Client: A lone tryptophan sits among prolines, phenylalanines and lysines in the site I'm looking at, on a THAP-type domain-containing protein.

The target is: MVKRCAHGVCKSDTRYPERLSGGVVFFPFPKPKTQRERCLQWIKQCGRPHSQLNESNITKHKYVCSKHFMNGKPTPEFPNPVNAVQGPNPAKEKLGGCRKSPKKR

My starting minibinder is: SNLRRIIAIIRRMIELLKDASPSKRKRFVKWLDRMLEEVGMGGYMIDDDFLMDDPEEGLAYISLFFDHASERELKRIRRKARRLFRELQQ

Computed backbone of the complex, before any changes:
Amino acid sequence: MVKRCAHGVCKSDTRYPERLSGGVVFFPFPKPKTQRERCLQWIKQCGRPHSQLNESNITKHKYVCSKHFMNGKPTPEFPNPVNAVQGPNPAKEKLGGCRKSPKKR
Amino acid sequence: SNLRRIIAIIRRMIELLKDASPSKRKRFVKWLDRMLEEVGMGGYMIDDDFLMDDPEEGLAYISLFFDHASERELKRIRRKARRLFRELQQ
């Protein structure tokens, strides 16, 4: 079965094993009907245009690979992938000096 | 450890399910989703294709999802896995 990562511009794809070095694992999305809020968070964090990735086109064949999770997998503490635009720790940007003008404080 | 024993039982169930009806396979997948739910990892779009197409990848996935569970939770899940395995053999 072909698995391809939906996260940002990630090129992880089981058709190209050379892209999977380091033990990449693919995780299916949360169910859009019964886990709607978590599903929407995964869509949001993937950062793709809505026309490409949205609630209506989430299927059992959509995946996010392990590269995009704080602990290499979803966990109850960190269930969502990191944001494709902001990176793994947006709160650290607030603390770490020059900022890109975050509005929510 | 209980996690290794759960994975071993699930591997045996997958071997049994290679020749099983689609309804038995779906029963296993629904059971697995409920077990993941017990450790806070339920509700993902998992089906029999995901698990049977590459069993070793599927088992690695399951192991990662249970990795944070307490030994008490894993002991309970191990008991339920043994029960399901017996039922699927019938």

Consultant: That is target W42, which meets binder Y44 in a loop running alongside the target's backbone. Every structure and outcome here is computed, and none is measured. Each candidate carries one replacement in the binder and is compared with the reference, the best design so far.

Client: If I try D53->V, what do you anticipate for binding?

Consultant: Essentially no predicted change, so the start remains the reference. Binder D53, in helix 3, touches target M1 and hydrogen-bonds to its backbone. Valine makes no lasting contact, and binder F50 loses touch with target K3, which suggests these contacts contribute little.

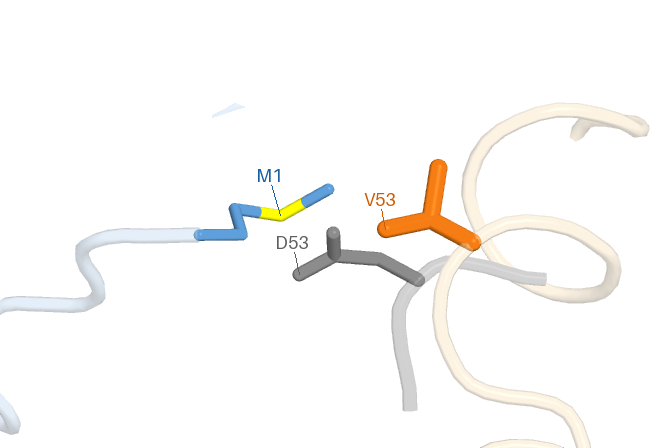
D53->V beside target M1, with the old side chain gray, the new one orange and the target blue. Here and below, any dashes link polar atoms that lie close in one sampled model; the discussion ignores those that don't recur across predictions.

Client: True or false: Y44->D would outperform the reference.

Consultant: False, it is predicted to underperform by a wide margin. The tyrosine lies against target P28, P30, W42 and P74, while the aspartate candidate has no reliable placement on the target. A short, charged side chain probably suits those nonpolar rings poorly.

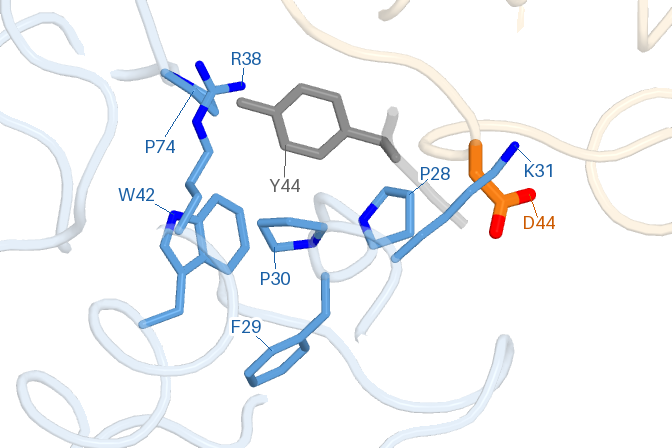
Y44->D laid onto the reference's pose, near target P28, P30, W42 and P74.

Client: Can you tell me whether Y44->V damages the interface?

Consultant: Yes, predicted binding suffers badly. Again no trustworthy arrangement emerges to replace the tyrosine's contacts. Valine is nonpolar but short and branched, so I infer that this position also needs enough length to reach target W42 and the prolines.

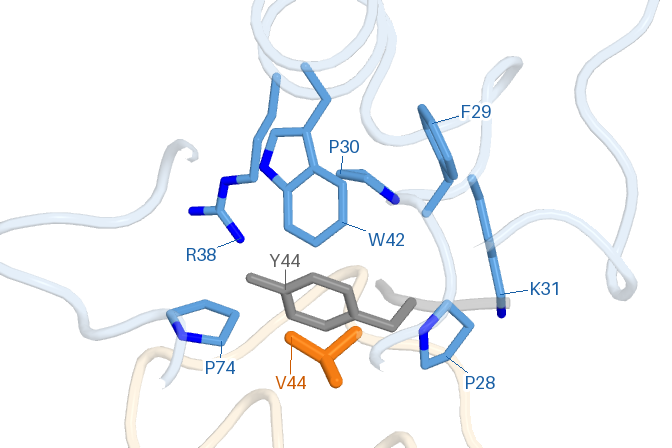
Y44->V laid onto the reference's pose, near target P28, P30, W42 and P74.

Client: After F65->I, how well does the binder bind?

Consultant: Far less well than before, by prediction. Binder F65, in helix 4, rests on target F27 and P74, and with isoleucine the binder's placement becomes uncertain. Both side chains are hydrophobic, so the ring's reach and flat face may be what matter.

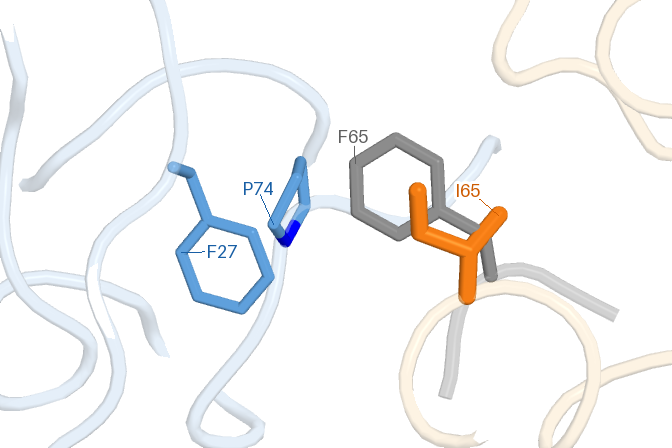
F65->I with target F27 and P74.

Client: Does M45->W raise, lower or preserve binding?

Consultant: It lowers predicted binding. Binder M45, in the loop, makes a backbone hydrogen bond with target F29 and fits among K31, P32, I58, T59 and K60. The tryptophan candidate has no dependable pose, perhaps because its large, rigid ring crowds that space.

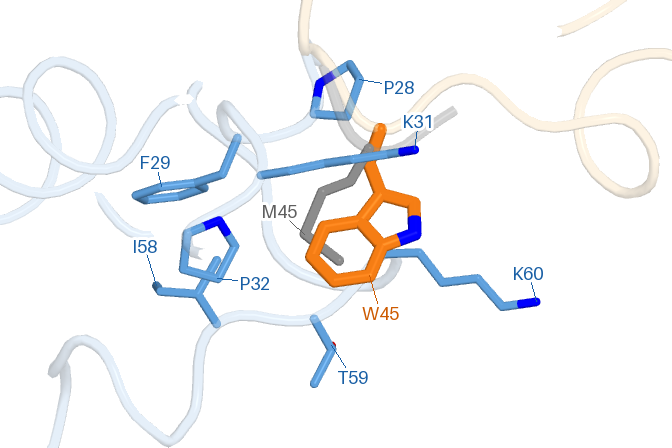
M45->W among target F29, K31, P32, I58, T59 and K60.

Client: What does L64->A do to the strength of the complex?

Consultant: It strengthens the modelled complex greatly, and this candidate becomes the reference. Leucine, in helix 4, touches target V25, F27 and K73, with a backbone hydrogen bond to K73. Alanine keeps only the packing against F27 and K73.

Elsewhere, binder F65 gains target P28, binder A60 gains V25 and binder F50 gains M1, while binder Y44 leaves P74. My inference is that the smaller side chain lets the helix settle better against the target.

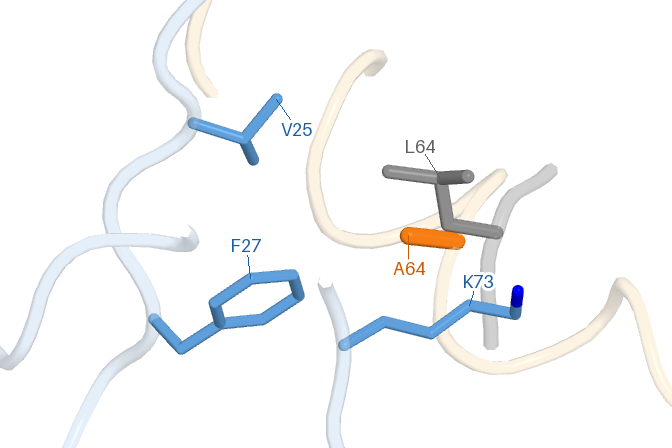
L64->A with target V25, F27 and K73.

Client: With that alanine in place, what would you anticipate from Y61->M?

Consultant: A predicted improvement, so the reference now carries both L64->A and Y61->M. Methionine meets target F27 and P28 from helix 4, as tyrosine does. Binder A60 loses target V25, and target R38 loses its packing with binder Y44 and a hydrogen bond to the backbone of binder G42. These contacts don't explain the gain, though a flexible side chain may fit more easily.

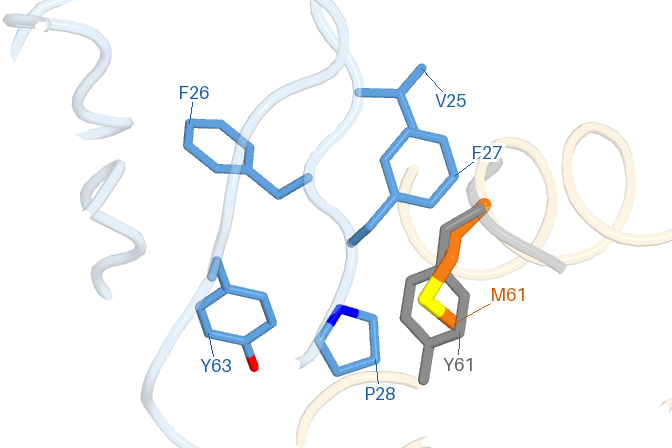
Y61->M near target V25, F27, P28 and Y63.

Client: True or false: M45->I would outperform this reference.

Consultant: False, the two are predicted to tie, and the reference stays. Isoleucine keeps the backbone bond to target F29 and the contacts with K31 and K60, trading P32 and T59 for packing against F29. The backbone pairing may matter more than methionine's exact shape.

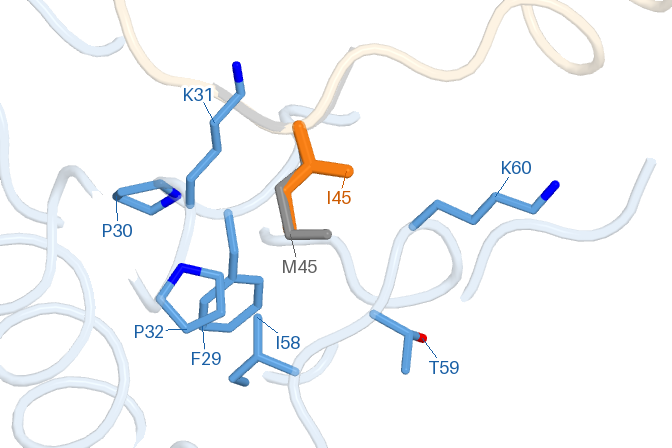
M45->I among target F29, K31, P32, T59 and K60.

Client: Would Y44->F damage the interface?

Consultant: No, binding is expected to hold, with no gain to carry forward. In the reference, tyrosine hydrogen-bonds to target R38 and touches P28, P30 and W42. Phenylalanine keeps that packing and leans against R38 without the bond, so the hydroxyl looks dispensable.

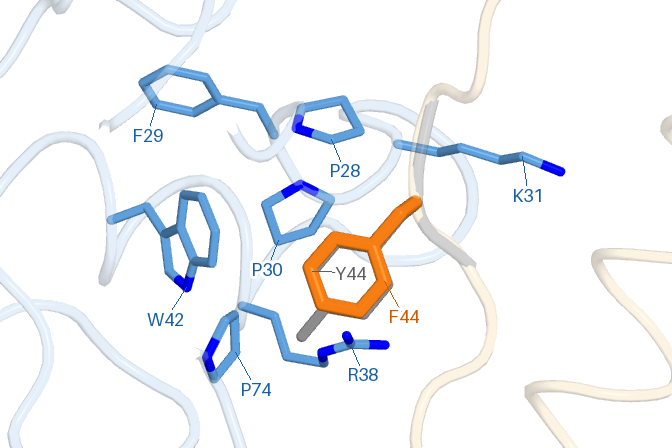
Y44->F with target P28, P30, R38 and W42.

Client: How well does it bind after Y44->M?

Consultant: About as well as before, the prediction says, so tyrosine stays. Methionine still reaches target P28, P30 and W42 but lacks the hydrogen bond to R38, which now bonds to the backbone of binder G42. Binder D33 loses its salt bridge with target K31. Apparently a long nonpolar side chain can stand in for a ring here.

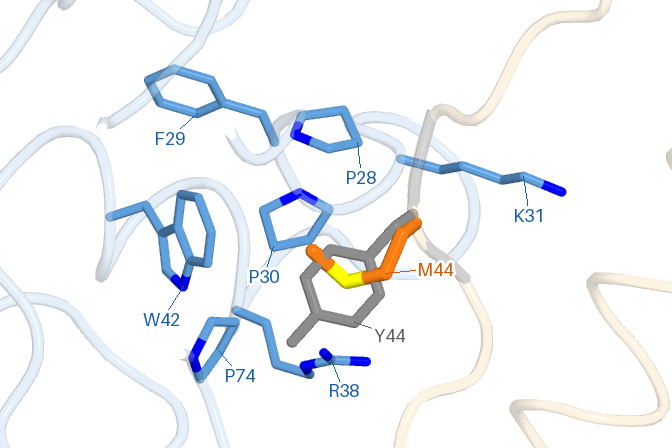
Y44->M with target P28, P30, K31, R38 and W42.

Client: Tell me whether D67->S raises, lowers or preserves binding.

Consultant: It preserves computed binding, and the reference is unchanged. Binder D67, in helix 4, forms a salt bridge with target K73, which serine merely touches. Binder D33 also loses its bridge to target K31, and binder F50 leaves target Y63, while the backbone of binder G42 gains a hydrogen bond to target Q35. Neither bridge seems essential.

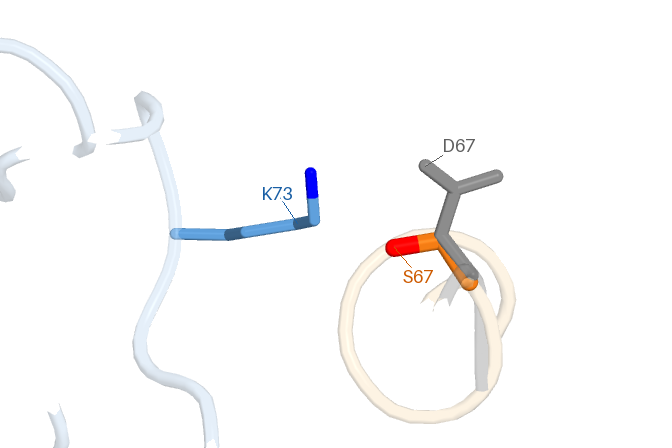
D67->S beside target K73.

Client: What does M45->D do to the strength of the complex?

Consultant: Nothing notable in the prediction, so methionine stays. Aspartate retains the backbone bond to target F29 and touches K31 and K60. It gives up P32 and T59 but hydrogen-bonds to the K60 backbone, and binder G42 and Y44 pick up contacts with target R38. The neighboring lysines may make a negative charge acceptable.

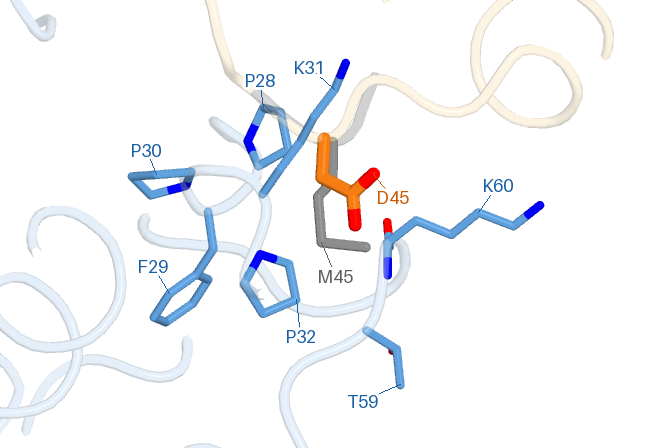
M45->D among target F29, K31, P32, T59 and K60.

Client: If I try D47->I, what should I expect?

Consultant: Essentially no change in predicted binding, and none to the reference. Binder D47, in the loop, forms a salt bridge with target K60. Isoleucine loses the charge pairing but still lies against K60 and adds target M1, which may compensate.

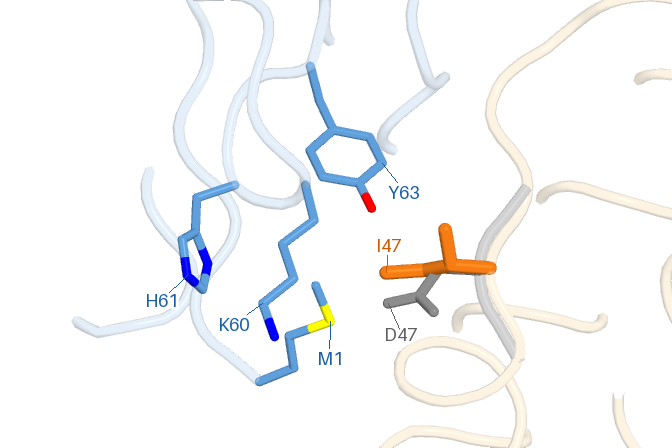
D47->I near target M1, K60, H61 and Y63.

Client: True or false: F65->Q would outperform the reference.

Consultant: False, it is predicted to fall far short. Phenylalanine covers target F27, P28 and P74. Glutamine packs only against F27, although it hydrogen-bonds to the P74 backbone. Binder Y44 also loses target P30 and its bond to R38, and binder F50 loses target K3. A polar bond seems a poor substitute for the ring, whose packing may steady the wider interface.

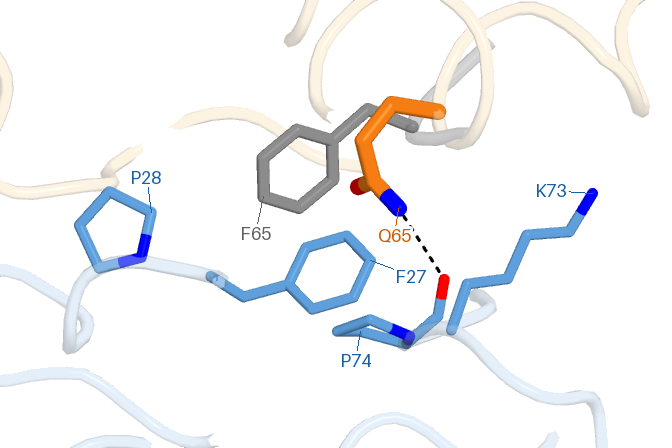
F65->Q with target F27, P28, K73 and P74.

Client: Can you say whether D67->E harms the interface?

Consultant: No, modelled binding holds level, so aspartate stays. Glutamate keeps both the packing and the salt bridge with target K73. The extra length appears easy to accommodate beside a flexible lysine.

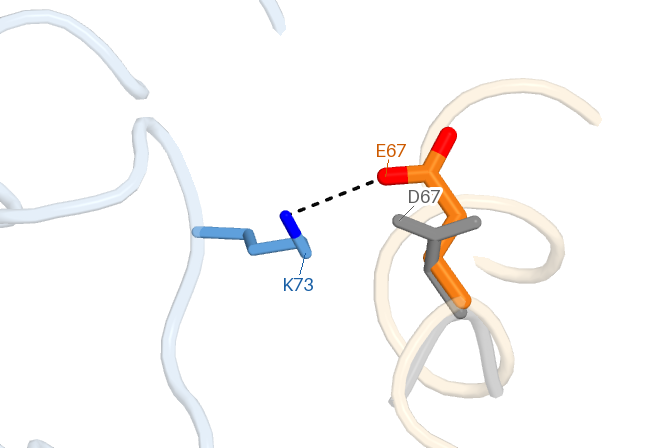
D67->E beside target K73.

Client: After E57->M, how well does it bind?

Consultant: Probably about as well as before, going by the prediction, and the reference stands. Binder E57, in helix 4, forms a salt bridge with target K3, whereas methionine lies against target V25 and F26. Binder D53 takes over the bridge to K3, and binder A60 regains V25, so the exchanges may balance.

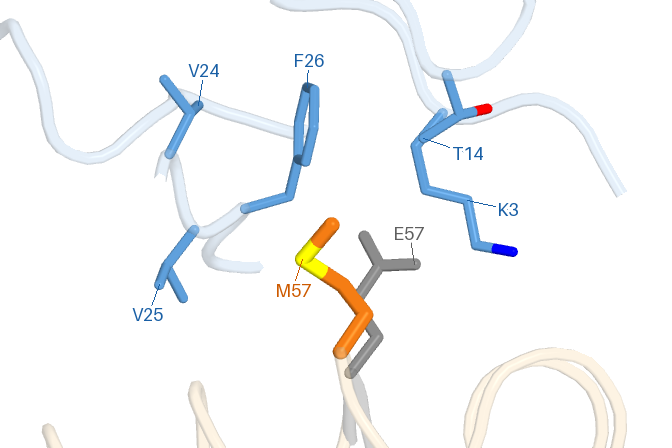
E57->M near target K3, V25 and F26.

Client: Does G42->S raise, lower or preserve binding?

Consultant: It preserves predicted binding, so glycine stays. This loop position only grazes the target, at Q35 with glycine and at R38 with serine, which may be why it matters little. The bridge from binder D33 to target K31 drops out without evident cost.

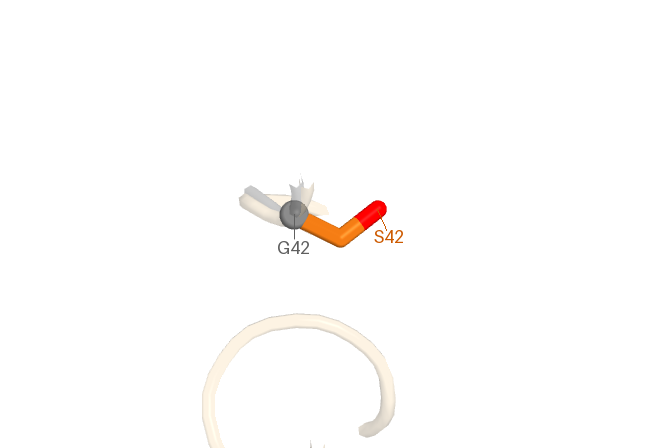
G42->S, with no target residue close enough to be drawn.

Client: What does M45->Q do to the strength of the complex?

Consultant: Nothing notable is predicted, and it isn't carried forward. Glutamine keeps the backbone bond to target F29 and the contacts with K31, P32 and K60, exchanging packing against T59 for a hydrogen bond to its backbone. That again suggests a position open to varied chemistry at moderate size.

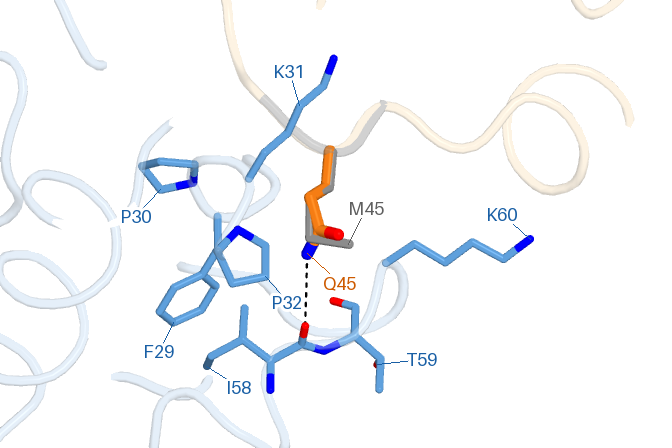
M45->Q among target F29, K31, P32, T59 and K60.

Client: Which design comes out best overall?

Consultant: The one carrying L64->A and Y61->M. It is predicted to bind far better than the start, with a confidently modelled interface.

Its sequence is: SNLRRIIAIIRRMIELLKDASPSKRKRFVKWLDRMLEEVGMGGYMIDDDFLMDDPEEGLAMISAFFDHASERELKRIRRKARRLFRELQQ

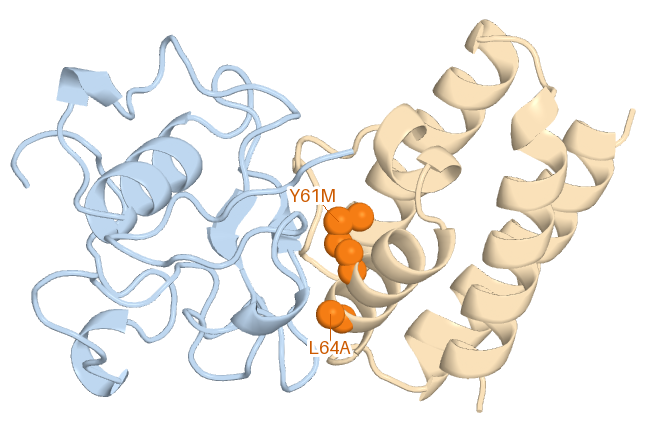
The whole final complex, with the target pale blue, the binder pale orange and the changed side chains, M61 and A64, as orange spheres.

Client: So what does this target want from a binder?

Consultant: The predictions favor well-fitted nonpolar side chains against its aromatic rings and prolines. Around target F27, P28 and P74, binder helix 4 does best with phenylalanine at 65, a small alanine at 64 and methionine at 61. Binder position 44 needs reach toward target P28, P30 and W42, which tyrosine, phenylalanine and methionine all supply.

The favored design also pairs the backbones of binder G43 and M45 with target K31 and F29. Position 45 accepts isoleucine, aspartate or glutamine too. Salt bridges to the target's lysines look individually negotiable, since binder positions 47, 57 and 67 each tolerate losing their charge.

The predictions argue against aspartate or valine at 44, tryptophan at 45, leucine at 64, and isoleucine or glutamine at 65.